Tyr45 of the target, a tail fiber assembly protein, sits on a helix beside a β-strand, where the CDR2 loop of a designed nanobody gathers around it. The trials below alter that nanobody, each starting from the best version so far, the working design. All structures and outcomes here come from computation, and none has been measured in the lab.

Target sequence: MRFDSMKYYWNSANSQIYAFDREGSEDQFIFDGLELMTNEEVDQYYFKLNNPDPSVPPSSEIEVKWVAQEMEVIKEQLLRLEDEDPSALPGTERQWRDYRIALRAWKPGAEGFPYQNKRPKRPQ

Starting nanobody: EVQLVESGGGLVQPGGSLRLSCAASGFTFLDYLMAWFRQAPGKEREFVAESGRGLPTVYGASVVGRFTMSRDDSKNTVYLQMNSLRAEDTAVYYCAAVESGRYDYDNYYWGQGTLVTVSS

Modelled complex:
């Protein structure tokens, strides 16, 4: 939460933000290397904080685990389509095979990886 | 229902360390801002730290270089590692959470708090 009574400093060494009393009562804790943030920079930080981007990836490890889980789903789905099982998910066999090909490419170096909003999508 | 349960408070000597934990349940943890506040006797509740998904942590000046907030999203838990403790750090420490887009002090969920006493 942004406090009007605070001024904000950026510490590039550890990528953290420090909030100090604006009237200077805490200035003894300010040290070399801190950069005073402008009002616009603080506004942009709190705008992002209040409007999180779901495409910001937690890690490549999470995406690798997600791909592994999806490969098991595809494996079962392709068997159901071959069996003409009425419980099969939407989509043709060709579409599910294309989805599998896209997932094989979803790895470090791929366009959009590891942003979750850029993940390959299941057939509809 | 949203629940926040703090633990790890206690009695510690000046210069010592403690690690506070806050276990969260009843909401999608990644969509919430998590924070630590403290309230010393006779004082107003003071901001300590806050952390949002994928953004730098913000610390209050009085704890800079001594306290570290972290998140374990797989356990729905936040931590406050407190080092180089001083008598002035004596307070009830509160975990707090607020949903993204409702970032207003009145919309915070609060834990019951955990007491930290730094005896000189």
């Amino acid at each position: 939460m942004r406090f009007d009574s605070m001024k904000y400093y950026w510490n590039s060494a550890n990528s953290q933000i420090y909030a100090f009393d604006r009237e200077g009562s805490e200035d003894q804790f300010i040290f070399d290397g801190l950069e005073l943030m402008t009002n616009e920079e603080v506004d942009q930080y709190y705008f992002k904080l209040n409007n999180p981007d779901p495409s910001v990836p937690p890690s490549s490890e999470i995406e690798v685990k997600w791909v592994a889980q999806e490969m098991e789903v595809i494996k079962e789905q392709l068997l159901r389509l071959e069996d003409e099982d009425p419980s099969a998910l939407p989509g043709t066999e060709r579409q599910w095979r294309d989805y599998r090909i896209a997932l094989r490419a979803w790895k470090p170096g791929a366009e959009g990886f590891p942003y979750q909003n850029k993940r390959p999508k299941r057939p509809q | 229902e949203v629940q926040l349960v703090e633990s790890g408070g206690g009695l510690v000597q000046p210069g010592g360390s403690l690690r506070l934990s806050c276990a969260a349940s009843g909401f999608t943890f990644l969509d919430y801002l998590m924070a630590w506040f403290r309230q010393a006797p006779g004082k107003e509740r003071e901001f300590v730290a806050e952390s949002g998904r994928g953004l730098p942590t913000v610390y209050g000046a009085s704890v800079v270089g001594r306290f570290t907030m972290s998140r374990d999203d797989s356990k729905n838990t936040v931590y406050l590692q407190m080092n180089s403790l001083r008598a002035e750090d004596t307070a009830v420490y509160y975990c707090a959470a607020v949903e993204s887009g409702r970032y207003d002090y009145d919309n915070y969920y609060w834990g019951q708090g955990t007491l930290v006493t730094v005896s000189s």

Residues are numbered sequentially along each chain, not by an antibody scheme.

## Trial 1: Pro56

Is Pro56 to Trp a neutral change for binding?

Prediction: No, it is highly detrimental. This CDR2 proline nestles among the target's Trp10, Ile17 and Tyr45, and its backbone hydrogen-bonds to Tyr45. With tryptophan, no reliable complex emerges, probably because the large indole cannot fit where the compact ring sits.

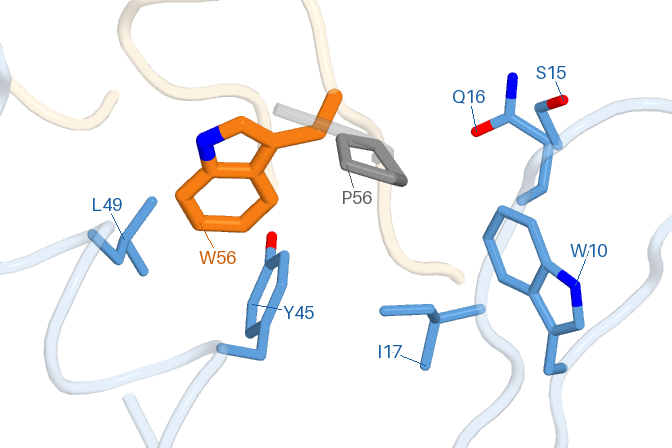
Pro56 to Trp overlaid on the earlier pose near target Trp10, Ile17 and Tyr45, with the old side chain gray, the new one orange and target residues blue. These views use one predicted model apiece and draw its polar contacts as dashes; only those that persist from model to model count as bonds in the text.

## Trial 2: Gly52, Gly101 and Arg102

Would Gly52 to Phe, Gly101 to Arg and Arg102 to Tyr disrupt binding?

Prediction: No, they enhance it, and all three enter the working design. In CDR2, Gly52 only grazes target Leu49, whereas Phe52 lies against both Leu49 and the target's Pro52. In CDR3, position 101 keeps a backbone hydrogen bond to target Asn50, position 102 has no lasting contact either way, and Ser100 gains packing against Leu49. Covering hydrophobic surface with Phe52 is a plausible explanation, though its effect is not isolated.

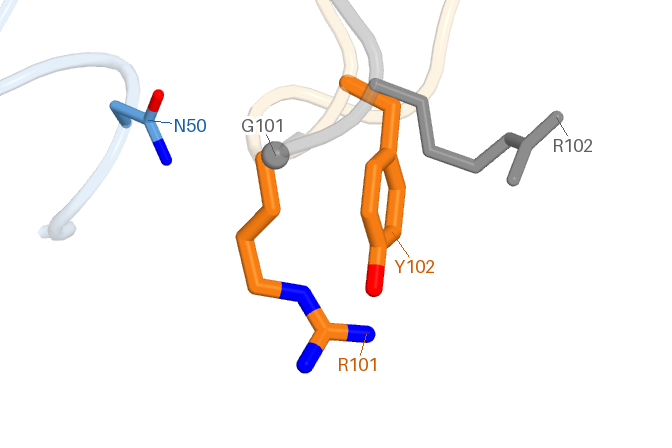
Gly101 to Arg and Arg102 to Tyr, with target Asn50.

## Trial 3: Asp31, Tyr59 and Tyr105

True or false: Asp31 to Tyr, Tyr59 to Ala and Tyr105 to Trp change binding very little.

Prediction: False; binding deteriorates sharply. In the working design, Asp31 hydrogen-bonds to target Ser59, and Tyr105 brushes target Met1. Tyr59 rests on Gln16 and Tyr18 of the target's strand while pairing backbones with Ile17 and Ala19. The variant cannot be placed reliably. Losing the Tyr59 ring may loosen that pairing, but any of the substitutions could contribute.

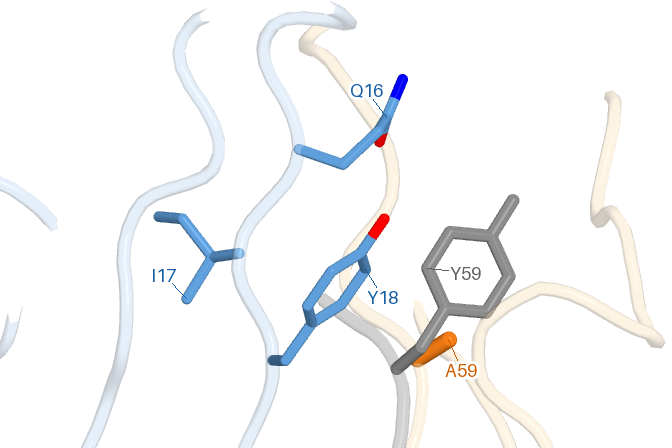
Tyr59 to Ala beside target Gln16, Ile17 and Tyr18.

## Trial 4: Thr28

Is Thr28 to Arg neutral as far as binding goes?

Prediction: Yes, roughly neutral, so Thr28 stays. This CDR1 threonine touches the target's Ser59 and Tyr115 and hydrogen-bonds to its Pro114 backbone. Arginine keeps none of these contacts, suggesting that they contribute little.

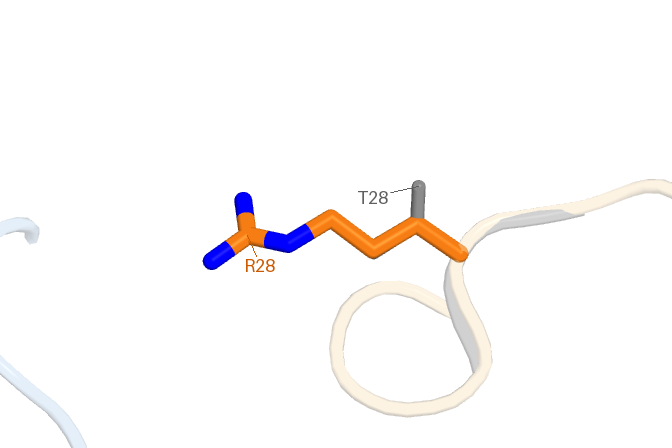
Thr28 to Arg, with no target residue close enough to draw.

## Trial 5: Asp31, Tyr59 and Ser100

Would Asp31 to Lys, Tyr59 to Leu and Ser100 to Arg disrupt binding?

Prediction: Yes, severely, leaving no dependable pose. Lysine reverses the charge facing target Ser59, leucine removes the flat ring lying along the target's strand, and arginine replaces a small serine hydrogen-bonded to the backbone of target Leu49. Their separate costs are unknown.

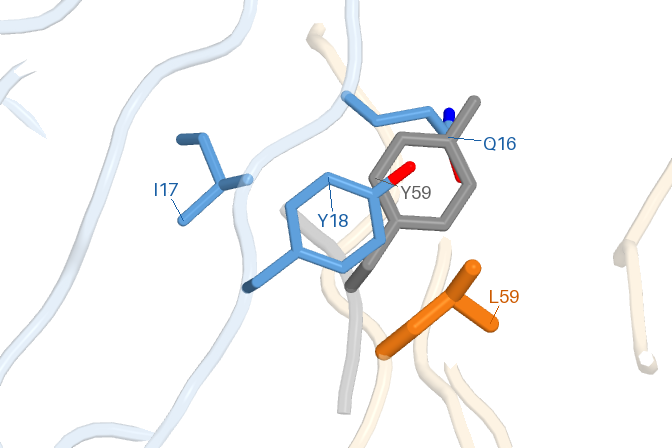
Tyr59 to Leu beside target Gln16, Ile17 and Tyr18.

## Trial 6: Arg101

True or false: compared with the working design, Arg101 to Gln changes binding very little.

Prediction: True, and Arg101 is retained. Its backbone hydrogen bond to target Asn50 fades to a glancing contact with glutamine, while binder Tyr103 picks up target Met1. The positive charge seems dispensable here.

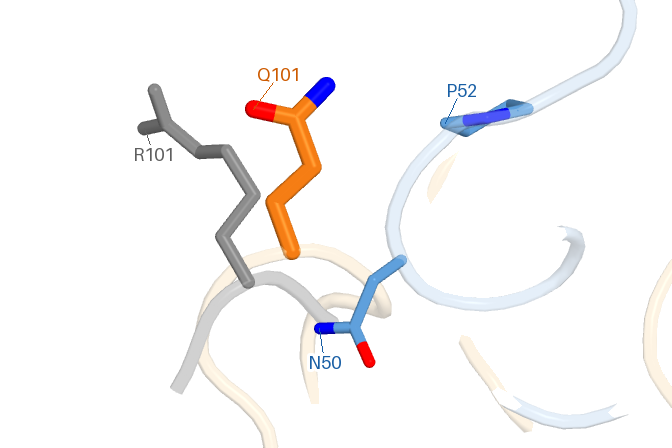
Arg101 to Gln near target Asn50 and Pro52.

## Trial 7: Glu50

Is Glu50 to Tyr a neutral substitution?

Prediction: No, it is very damaging. Glu50, in CDR2, sits against target Met1 and hydrogen-bonds to both the Met1 backbone and target Tyr46. Tyrosine yields no convincing complex, presumably because a bulky, uncharged ring cannot reproduce the carboxylate's bonds.

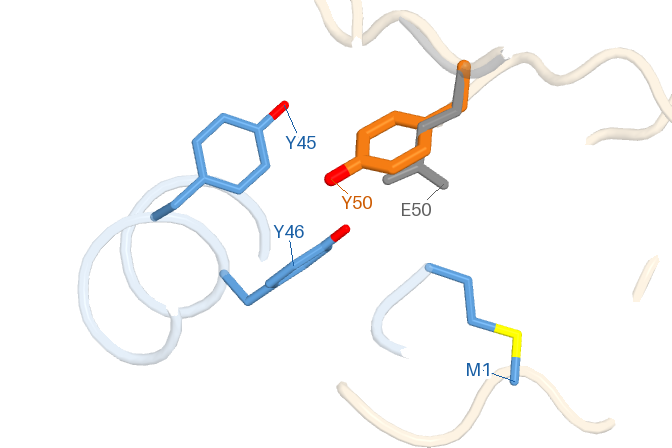
Glu50 to Tyr near target Met1, Tyr45 and Tyr46.

## Trial 8: Val58

Would Val58 to Tyr disrupt binding to the target?

Prediction: Yes, badly. This CDR2 valine fits between the target's Tyr8, Ile17 and Tyr45, where strands meet helix. The tyrosine variant finds no reliable pose, suggesting that this hydrophobic hollow has little spare room.

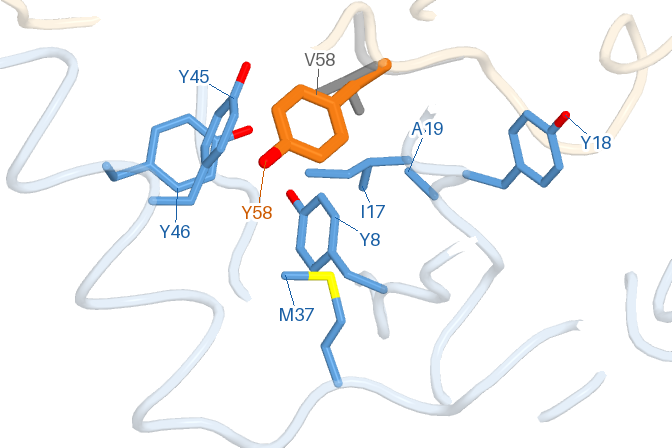
Val58 to Tyr among target Tyr8, Ile17 and Tyr45.

## Trial 9: Phe27 to Met

True or false: Phe27 to Met makes little difference to binding.

Prediction: True, and the working design is unchanged. This CDR1 phenylalanine only skims target Tyr115, so little appears lost when the flexible methionine makes no lasting contact.

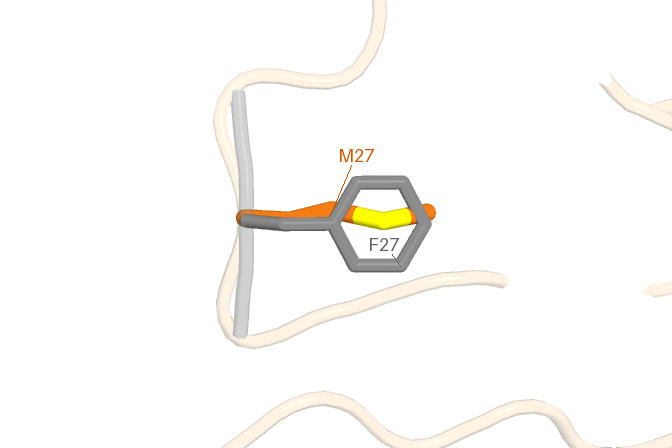
Phe27 to Met, with no target residue near enough to show.

## Trial 10: Phe27 to Leu

Is Phe27 to Leu neutral for binding?

Prediction: Yes, about neutral, and it is not adopted. The branched leucine also gives up the faint contact with target Tyr115, again at no apparent cost.

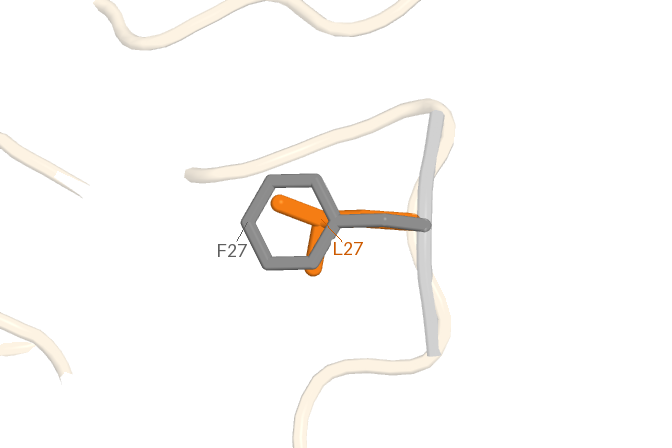
Phe27 to Leu, with no target residue within drawing range.

## Trial 11: Leu30, Asp31 and Ser100

Would Leu30 to Gly, Asp31 to Leu and Ser100 to Ala disrupt binding?

Prediction: Yes, greatly. Position 30 loses its hydrophobic contact with target Ile62, and position 31 its hydrogen bond to target Ser59. Ala100 still touches target Leu49 but has no hydroxyl to bond with its backbone. The nanobody also shifts, parting its framework Phe47 from target Phe3. These losses may well add up.

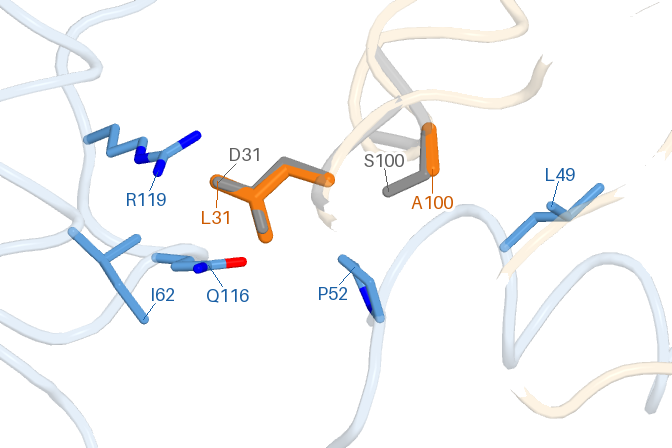
Ser100 to Ala and Asp31 to Leu, with target Leu49, Pro52 and Ile62.

## Trial 12: Gly26, Phe27 and Tyr59

True or false: Gly26 to Gln, Phe27 to Leu and Tyr59 to Asn leave binding much as it is.

Prediction: False; it deteriorates steeply, with no trustworthy pose. Gly26 has no stable target contact, and Leu27 is tolerated alone. Suspicion therefore falls on removing the Tyr59 ring from target Gln16 and Tyr18, although replacing glycine could also strain CDR1.

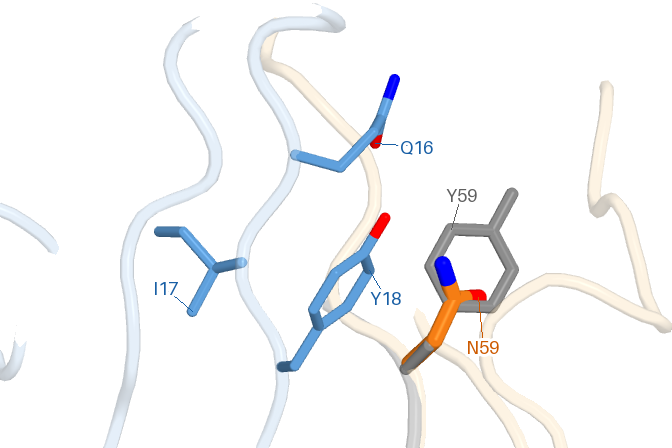
Tyr59 to Asn beside target Gln16, Ile17 and Tyr18.

## Trial 13: Phe27 to Tyr

Is Phe27 to Tyr a neutral change?

Prediction: No, it is beneficial, and Tyr27 joins the working design. The pose shifts, and the faint contact with target Tyr115 gives way to a hydrogen bond with target Glu61. That bond uses the backbone of Tyr27, so the added hydroxyl may act indirectly, favoring a loop placement that Phe, Met and Leu do not.

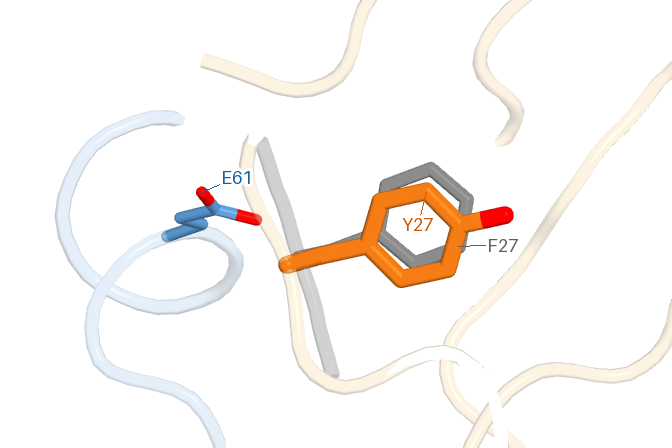
Phe27 to Tyr near target Glu61.

## Trial 14: Tyr105

Would Tyr105 to Leu disrupt binding?

Prediction: Yes, binding weakens. Neither side chain holds a steady contact with the target, so direct contacts do not explain it. Binder Arg101, which now leans on target Pro52, loses that contact, hinting that Tyr105 helps shape CDR3.

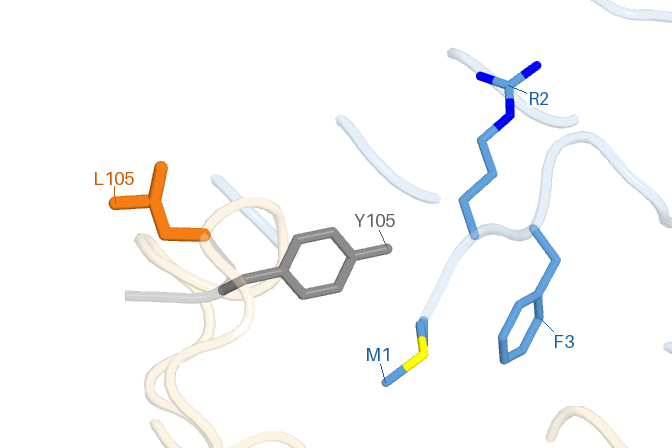
Tyr105 to Leu near target Met1, Arg2 and Phe3.

## Trial 15: Leu55 to Ile

True or false: Leu55 to Ile changes binding very little.

Prediction: False; it deteriorates greatly. Both isomers touch Tyr45, Lys48 and Leu49 on the target's helix, but the pose moves, bringing binder Thr28 to target Gln116 and binder Leu30 to target Pro58. Contacts alone do not account for the loss. Perhaps isoleucine, branching nearer the backbone, seats CDR2 less well.

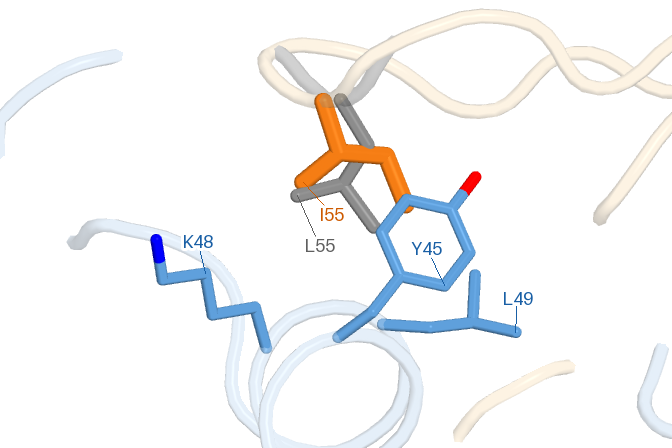
Leu55 to Ile against target Tyr45, Lys48 and Leu49.

## Trial 16: Glu50, Phe52 and Arg101

Are Glu50 to Arg, Phe52 to Val and Arg101 to Gln neutral together?

Prediction: No, they are highly detrimental, and no credible complex forms. Arginine reverses the charge of the residue bonded to target Met1 and Tyr46, while valine offers less surface to target Leu49 and Pro52. Both are likelier causes than Gln101, which is tolerated alone in trial 6, albeit before Arg101 settles against target Pro52.

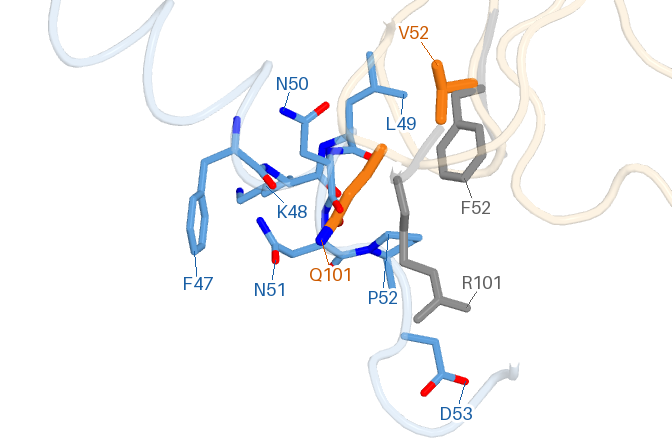
Arg101 to Gln and Phe52 to Val near target Leu49, Asn50 and Pro52.

## Trial 17: Leu55 to Arg

Would Leu55 to Arg disrupt binding?

Prediction: Yes, drastically, with no reliable placement on the target. Leucine covers a largely nonpolar patch formed by target Tyr45, Lys48 and Leu49, where arginine would bring a positive charge close to the lysine. Given the isoleucine result, shape probably matters as well as hydrophobicity.

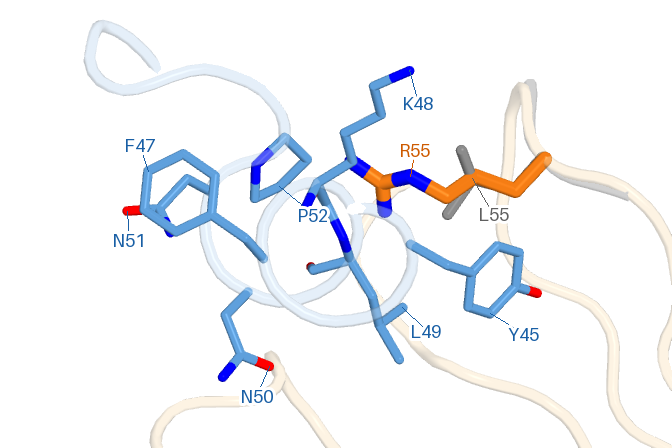
Leu55 to Arg near target Tyr45, Lys48 and Leu49.

## What the target asks of a binder

The best design carries Phe27 to Tyr, Gly52 to Phe, Gly101 to Arg and Arg102 to Tyr. It is predicted to bind far better than the starting nanobody, with a confidently modelled interface.

Final sequence: EVQLVESGGGLVQPGGSLRLSCAASGYTFLDYLMAWFRQAPGKEREFVAESFRGLPTVYGASVVGRFTMSRDDSKNTVYLQMNSLRAEDTAVYYCAAVESRYYDYDNYYWGQGTLVTVSS

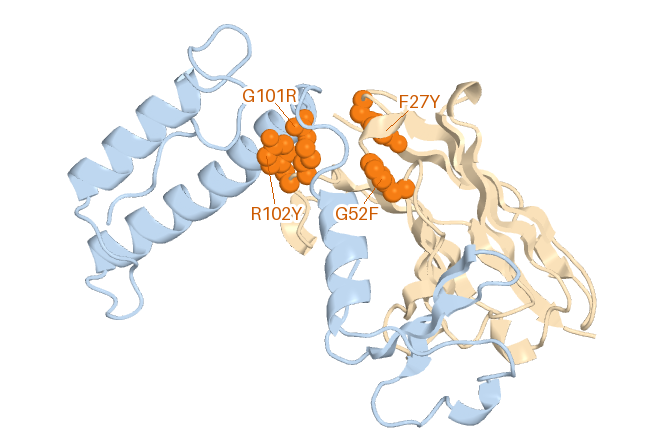
The final complex, with the target pale blue, the binder pale orange and side chains that differ from the start as orange spheres.

The predictions favor an interface built on CDR2, with binder Thr57, Tyr59 and the adjoining framework Ala61 pairing backbones with the target's strand. Around target Tyr45, they favor a close hydrophobic fit: leucine at binder position 55, compact proline at 56 and small valine at 58. Glu50 supplies hydrogen bonds to target Met1 and Tyr46. Aromatic rings at binder positions 52 and 59 and a small hydrogen-bond donor at 100 also look useful, though that evidence comes only from combined substitutions.

At the binder's edges, positions 27, 28 and 101 tolerate change, with tyrosine preferred at 27. The predictions argue against bulky rings at 50, 56 or 58, against isoleucine or arginine at 55, and against assuming that a residue without steady target contacts, such as Tyr105, is free to replace.